Engineer: The target is a CsbD-like domain-containing protein from Roseobacteraceae, possibly just one domain of it. The site spans helices and their connecting loops, and the binder is an antibody Fv.

Target: MDQDRIEGNWTQIKGKLREIYGDLTDDDLEEARGEREQMIGRLQAKVGKDKDEVRRDVDNILSGY

Starting design: VH: QVQLVQSGAEVKKPGSSVKVSCKASGGTSNSKAFSWVRQAPGQGLEWMGWINDYTGRTNYAQKFQGRVIITADESSNTAYMELNSLKSEDTAVYYCAKHIYYTDDSTGVPLNVGLDIWGQGTMVTVSS VL: DIVLTQTPLSLPVSLGDQASISCRSSQSLVDSDGFTWLHWYLQKPGQSPKLLIYKASNRASGVPDRFSGSGSGTDFTLKISRVEAEDLGVYFCSQDMFSRPVTFGAGTKLELK

Modelled complex:
């Protein structure tokens, strides 16, 4: 997924992230905003899950956009 | 549709502990969090805390910090709330609840609709 | 914690009356996308609470259109245009602004005069 599609769908992508990581604040999600690899790394730091699990979660979400 | 079924009523003595279970069944909730809310007789609703059963992270209301332990078993879709050092003021109905997310058809945005699914409640009576 | 102040705490009505319930938040409930995280619940005697209005103004499934919610920021109102017997009970406003502690208003008991 390219950066333009992430930017154009960020509100929808945040909603999907809240379903999985509902304990994250809006500030947490806005801090994670970025290109795919940046988002994975920033989310991983916040949720404390295995890197491959976070990557899988993000990729599943992004596949719909 | 997801249903939340709670364990049965309990009568406890002051100073003891109670552990209430909440099993999700009948489908998969698109929210990973279980909230616990209590209601003393004739009183309002009081949020106690929450667990995300996917990440294991908890958040407790400050009033209950140090007395409440919320746990979850993802494999059985069950959450638990344990309240320690019980007092008569802890006599209440204890509810578990979960959010539902709906994707708004016009925007495509998944929206949290608040606590849409509630268990039937578990009465806990603390008497000396 | 975000404090929600409901008024009135008791609202005696006759069937067919219009009813109006207020909820005021100690801080804004609007997120970075402009969504408002204020919900209304109805609890009938002996029952679990049921979601009535979500995100200030959206009726939950199966909720009659005589219920409406309005407001933004910190001041919110729930209105019932024509009270019916099935509407009696206790109404709670609540906020769940992400992982912040969820809080509830004290409740408004809608009861017959």
């Amino acid at each position: 997924m390219d950066q333009d599609r992430i930017e154009g769908n960020w509100t929808q992508i945040k909603g999907k992230l809240r379903e999985i990581y509902g304990d994250l604040t809006d500030d947490d999600l806005e801090e994670a905003r970025g290109e795919r690899e940046q988002m994975i790394g920033r989310l991983q730091a916040k949720v404390g899950k295995d890197k491959d699990e976070v990557r899988r979660d993000v990729d599943n979400i992004l596949s719909g956009y | 549709q997801v249903q939340l079924v709670q364990s049965g009523a309990e009568v406890k003595k002051p100073g003891s502990s109670v552990k209430v279970s909440c099993k999700a069944s009948g489908g998969t909730s698109n929210s990973k969090a279980f909230s616990w809310v209590r209601q003393a007789p004739g009183q309002g609703l009081e949020w106690m805390g929450w667990i995300n059963d996917y990440t294991g992270r908890t958040n407790y209301a400050q009033k209950f910090q140090g007395r409440v332990i919320i746990t979850a078993d993802e494999s059985s879709n069950t959450a638990y709330m344990e309240l320690n050092s019980l007092k008569s003021e802890d006599t209440a109905v204890y509810y578990c609840a979960k959010h539902i997310y709906y994707t708004d058809d016009s925007t495509g945005v998944p929206l949290n609709v608040g606590l849409d699914i509630w268990g039937q409640g578990t009465m806990v009576t603390v008497s000396s | 914690d975000i404090v929600l102040t409901q008024t009135p705490l008791s609202l005696p009505v006759s069937l067919g009356d219009q009813a109006s319930i207020s909820c005021r938040s100690s801080q804004s409930l609007v997120d970075s996308d402009g969504f408002t995280w204020l919900h209304w619940y109805l609890q009938k005697p002996g029952q679990s609470p049921k979601l009535l209005i979500y995100k200030a103004s959206n009726r939950a499934s199966g909720v009659p259109d005589r219920f409406s919610g309005s407001g933004s920021g910190t001041d919110f109102t729930l209105k019932i245009s024509r009270v019916e017997a099935e509407d009696l009970g206790v109404y709670f406003c609540s906020q769940d602004m992400f992982s912040r502690p969820v809080t509830f208003g004290a409740g408004t008991k809608l009861e017959l005069k």

Analyst: All structures and binding effects here are computed predictions rather than measurements. HC and LC mark the binder's heavy and light chains, each numbered sequentially. Initially, HC CDR2 meets the target's Y21 to D23 loop, HC CDR3 lies along the target helix from T11 to E19, and LC CDR1 faces target K14, R18 and D26.

Engineer: Is HC N52Q + LC D33G + LC S99Q something I'd regret ordering, binding-wise?

Analyst: Probably; predicted binding gets far worse. HC N52 and LC S99 hydrogen-bond to target D23, while LC D33 forms salt bridges with target K14 and R18. The variant has no reliable placement, so its contacts are unknown.

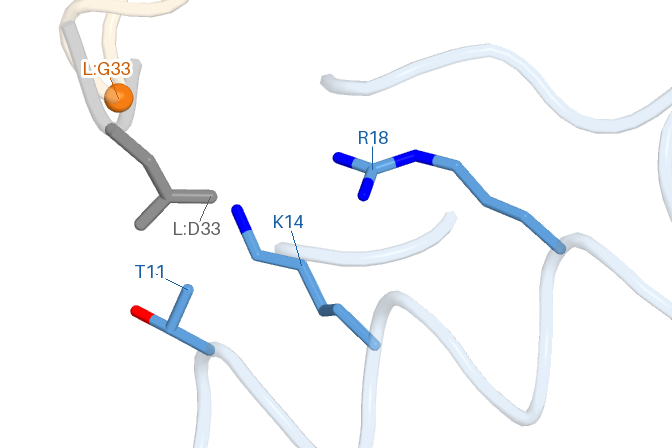
LC D33G overlaid on the earlier pose near target T11, K14 and R18, with old side chains gray, new ones orange and target residues blue. Each close-up shows one of several predicted models, with close polar atoms joined by dashes; only those that persist from model to model count as bonds in the text.

Engineer: I'm curious whether HC Y101F leaves the target bound more firmly.

Analyst: No, about as firmly in the prediction, so the start remains the running best. Either CDR3 ring rests against target R18 and E19, suggesting the hydroxyl is dispensable.

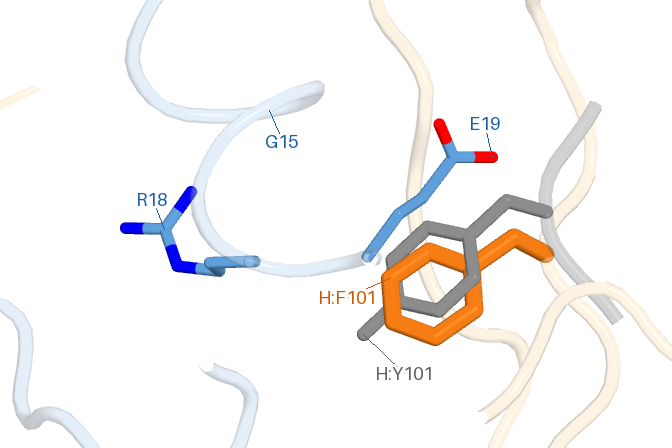
HC Y101F with target G15, R18 and E19.

Engineer: Describe how the HC A33N variant binds compared with the running best.

Analyst: It is predicted to bind more tightly and becomes the running best. This CDR1 alanine has no steady contact, and asparagine only grazes target G22. Some contacts disappear elsewhere, so the interface doesn't explain the gain.

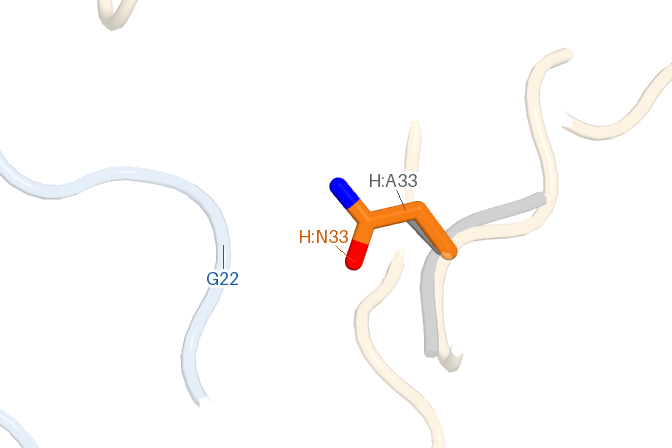
HC A33N with target G22.

Engineer: Is the HC N52Y + HC G108V + LC D33E + LC S99E variant a weaker or stronger partner?

Analyst: Far weaker, as modelled, with no trustworthy pose. In the running best, HC N52 hydrogen-bonds to the backbone of target I20 and Y21, and HC G108 skims target Q12. Larger residues might crowd these spots, but no mutation is isolated.

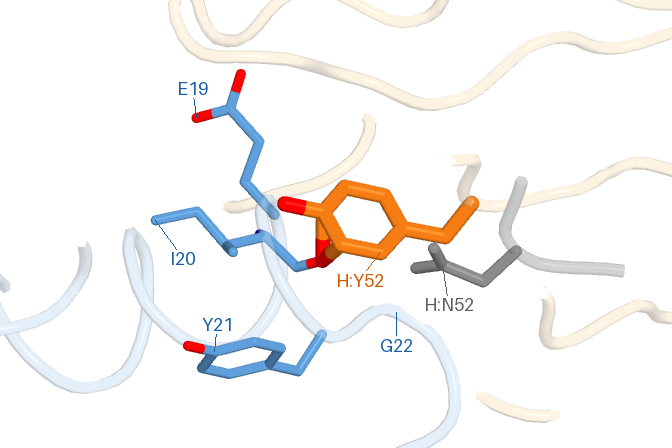
HC N52Y with target E19, I20, Y21 and G22.

Engineer: Does HC N52T + LC D33Y + LC S99Q bring about stronger binding?

Analyst: No, predicted binding weakens sharply, and the variant can't be placed confidently. Tyrosine cannot replace LC D33's salt bridge to target K14, and threonine may miss the backbone that HC N52 reaches.

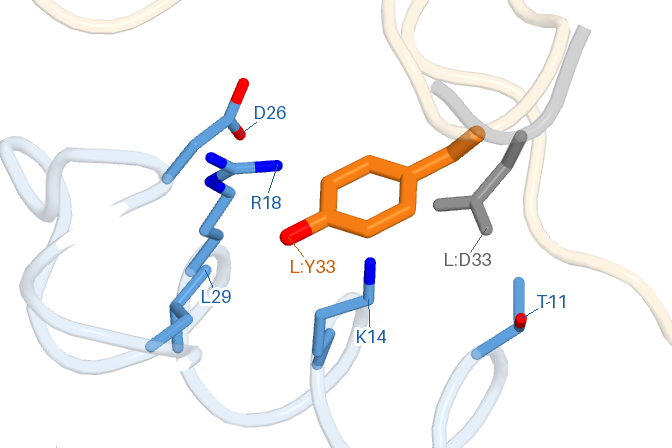
LC D33Y overlaid on the earlier pose near target T11, K14, R18 and D26.

Engineer: Is HC N30Q + HC N52A + HC R57Q + HC Y101H likely to strengthen binding?

Analyst: No, it is expected to weaken it greatly, leaving the pose uncertain. Alanine lacks HC N52's hydrogen-bonding amide, and glutamine lacks the charge that pairs HC R57 with target D23. Either loss could matter.

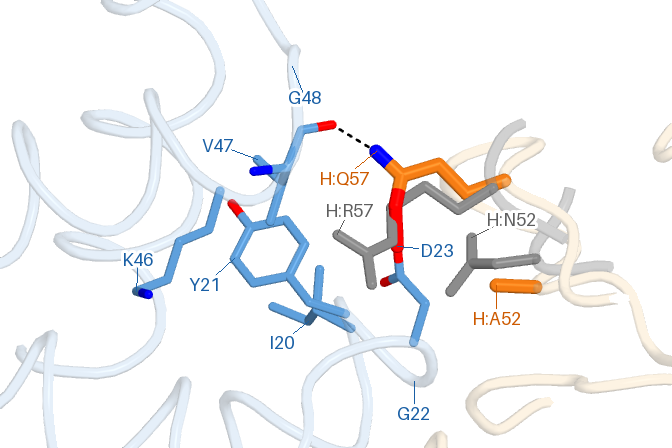
HC R57Q and HC N52A with target I20, Y21, D23, K46 and V47.

Engineer: Would I regret ordering HC Y101F + LC F98D + LC S99P + LC P101S?

Analyst: No, it improves predicted binding and becomes the running best. In LC CDR3, P99 lies against target D23 and T25, where serine meets only T25. LC D98 gives up phenylalanine's packing with target R18, but HC F101 now touches that arginine and LC D31 forms a salt bridge with it. LC position 101 makes no steady contact either way. Proline may stiffen the loop usefully, though the credit belongs to the set.

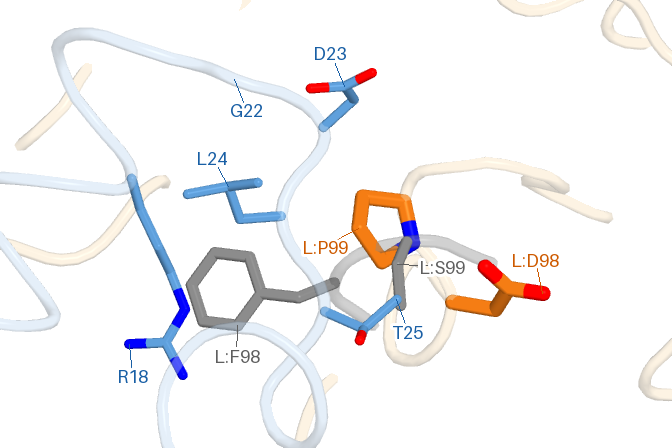
LC S99P and LC F98D with target R18, D23 and T25.

Engineer: Does HC R57G + HC L111F + LC S32E leave the target held more firmly?

Analyst: No, much less firmly, by prediction. Glycine removes HC R57's salt bridge to target D23 and its contacts with target K46 and V47. LC S32 hydrogen-bonds to target K14 and D26, whereas glutamate puts negative charge beside target D26 and E30, probably repelling them. HC position 111 has no steady contact before or after.

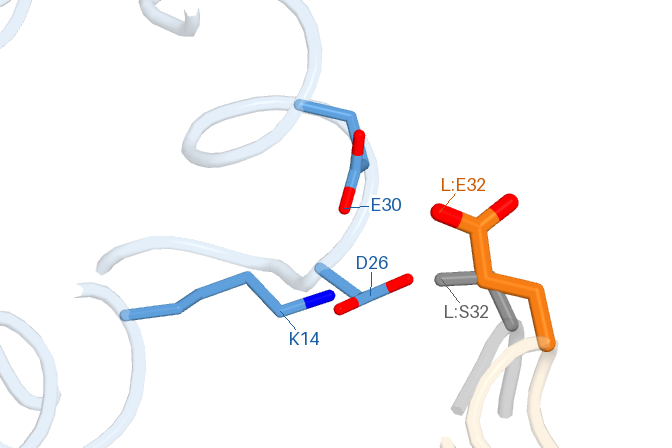
LC S32E with target K14, D26 and E30.

Engineer: How does the HC I100V + HC Y102I + LC M97F variant compare with the running best?

Analyst: It is computed to bind more tightly and is carried forward. None of these CDR3 positions touches the target steadily, old or new. They might adjust loop shape, but the contacts offer no clear explanation.

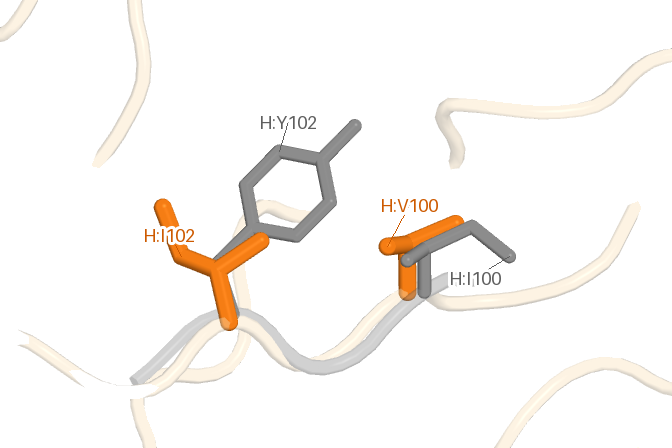
HC I100V and HC Y102I, with no target residue close enough to draw.

Engineer: Is the HC D105S variant a weaker or stronger partner?

Analyst: Apparently neither, as predicted, so the running best keeps aspartate. Neither side chain engages the target steadily, which suggests this charge matters little.

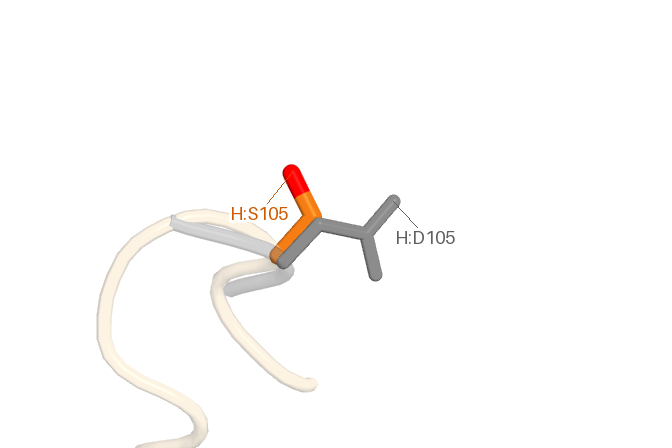
HC D105S, with no target residue close enough to draw.

Engineer: Does HC N52L + HC H99D + LC V102I bring about stronger binding?

Analyst: Yes, stronger binding is predicted, making this the running best. HC N52's hydrogen bond to the target I20 backbone gives way to leucine packing across target Y21, G22 and D23. Glycine leaves the loop's backbone exposed, which may suit a nonpolar side chain of this shape. The other mutated positions lack steady contacts but could contribute indirectly.

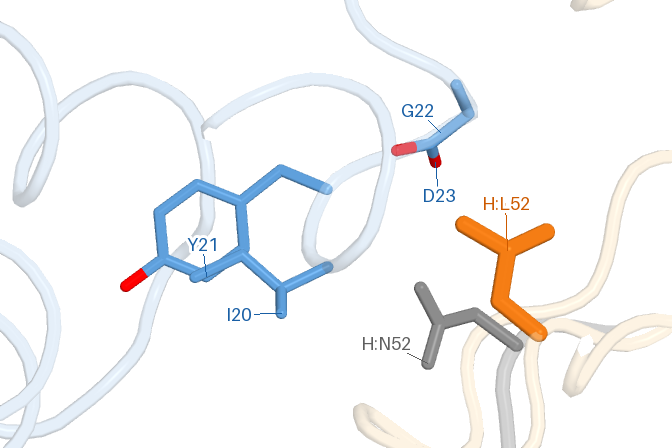
HC N52L with target I20, Y21, G22 and D23.

Engineer: Is HC W50F + HC Y54D + LC W37F an order I'd regret?

Analyst: Probably; modelled binding gets worse. The smaller rings cover less: HC F50 keeps target D23 but loses G22, and framework residue LC F37 only brushes target R18, against which tryptophan packs. HC D54 loses tyrosine's contact with target I20 and its hydrogen bond to target D57, an unpromising neighbor for another acid.

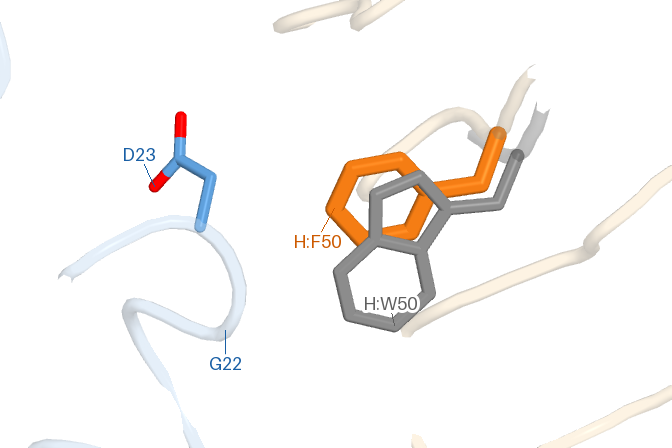
HC W50F with target G22 and D23.

Engineer: I wonder whether HC L52S + HC T55E + HC F101W + LC R100L holds the target more firmly.

Analyst: No, far less firmly, in the prediction. HC S52 loses leucine's loop packing, and LC L100 loses arginine's salt bridge to target D28 and hydrogen bond to the target D23 backbone. HC E55 trades contact with target Y21 for a salt bridge to target K49, but sits near the target's acidic D57. HC W101 still covers target R18 and E19.

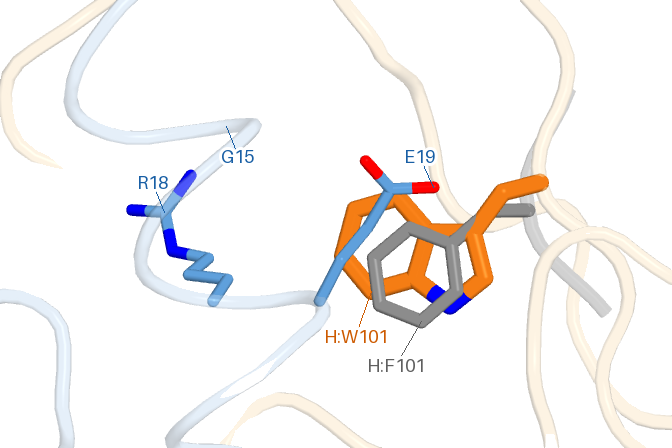
HC F101W with target G15, R18 and E19.

Engineer: Describe how the HC Y54D + HC P110V + LC S32K + LC P99S variant binds.

Analyst: Much more weakly than the running best, as computed, and without a dependable pose. It replaces HC P110, which rests on target G15, K16 and E19, along with LC P99 and the hydrogen-bonding HC Y54 and LC S32. Losing the prolines may loosen both CDR3 loops.

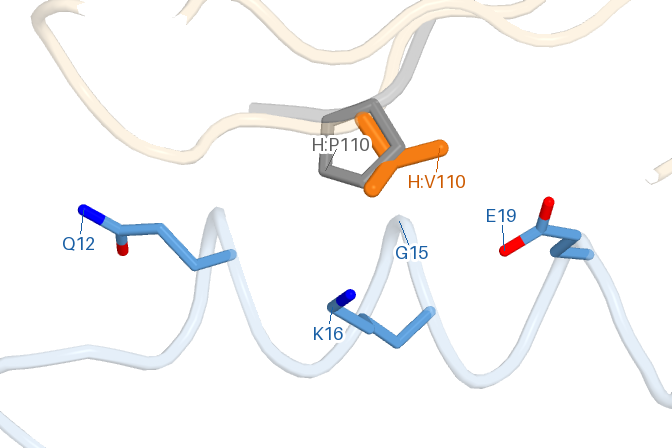
HC P110V with target Q12, G15, K16 and E19.

Engineer: Does HC R57D + LC F35R + LC P99F make a weaker or stronger partner?

Analyst: Far weaker, the prediction suggests, with no credible arrangement to inspect. Reversing HC R57's charge could repel target D23. The variant also replaces LC F35's ring against target T11 and adds bulk where LC P99 meets target D23 and T25.

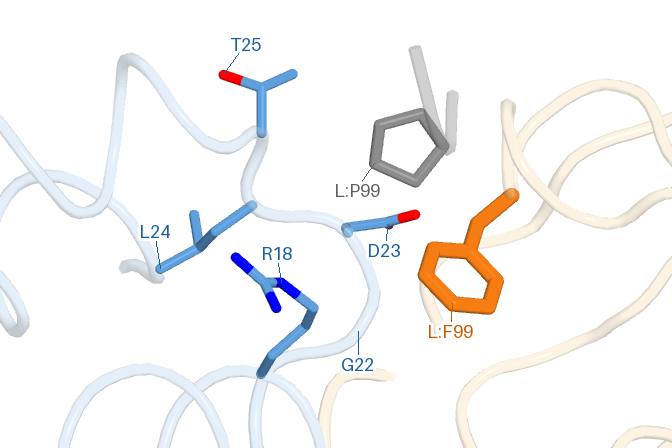
LC P99F with target R18, G22, D23 and T25.

Engineer: Does HC L52R + HC T55Y + HC N59A + LC P99N produce stronger binding?

Analyst: No, predicted binding falls steeply. HC R52 and LC N99 gain hydrogen bonds to the target loop's backbone, and HC Y55 adds contact with target K49. However, the packing of LC P99 and HC W50 on that loop disappears, as does HC N59's hydrogen bond to target D23. The new bonds seemingly don't compensate.

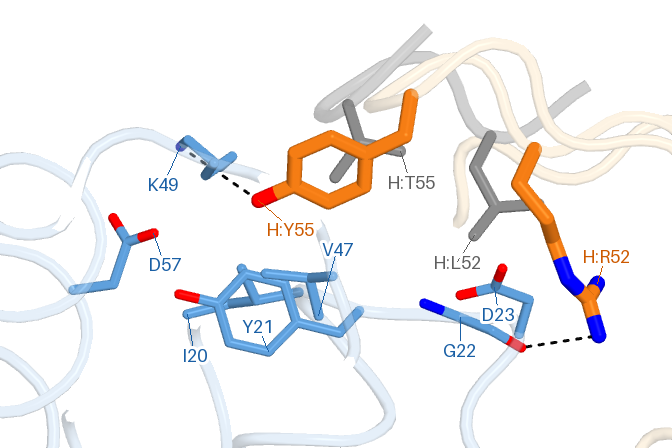
HC T55Y and HC L52R with target Y21, G22, D23 and K49.

Engineer: Which design is best overall?

Analyst: The one carrying HC A33N + N52L + H99D + I100V + Y101F + Y102I and LC M97F + F98D + S99P + P101S + V102I. It is predicted to bind far better than the start, with a confidently modelled interface.

Final design: VH: QVQLVQSGAEVKKPGSSVKVSCKASGGTSNSKNFSWVRQAPGQGLEWMGWILDYTGRTNYAQKFQGRVIITADESSNTAYMELNSLKSEDTAVYYCAKDVFITDDSTGVPLNVGLDIWGQGTMVTVSS VL: DIVLTQTPLSLPVSLGDQASISCRSSQSLVDSDGFTWLHWYLQKPGQSPKLLIYKASNRASGVPDRFSGSGSGTDFTLKISRVEAEDLGVYFCSQDFDPRSITFGAGTKLELK

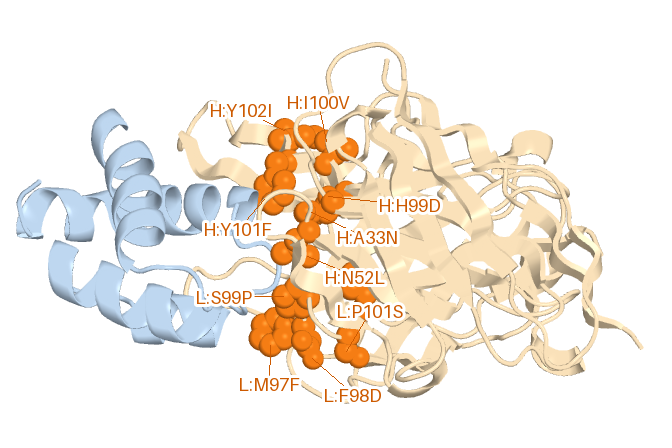
The final complex, with the target pale blue, the binder pale orange and side chains that differ from the start as orange spheres.

Engineer: What does this target want from a binder?

Analyst: The predictions favor covering the target's Y21 to T25 loop with nonpolar side chains: a broad ring at HC 50, leucine at HC 52 and proline at LC 99. Around them, they favor arginines at HC 57 and LC 100 for target D23 and D28, and hydrogen bonds from HC N59 to target D23 and HC Y54 to target D57.

Along the target's T11 to E19 helix, they favor HC P110 and aromatic rings at HC 101, LC 35 and LC 37. Target K14 and R18 pair with LC D33 and D31, while small, neutral LC S32 suits the acidic target D26 and E30.

They argue against acids at LC 32, HC 54 or HC 57, removing the salt bridges, and trading loop packing for polar contacts. Most mutations come in groups, so these single-position preferences remain inferences.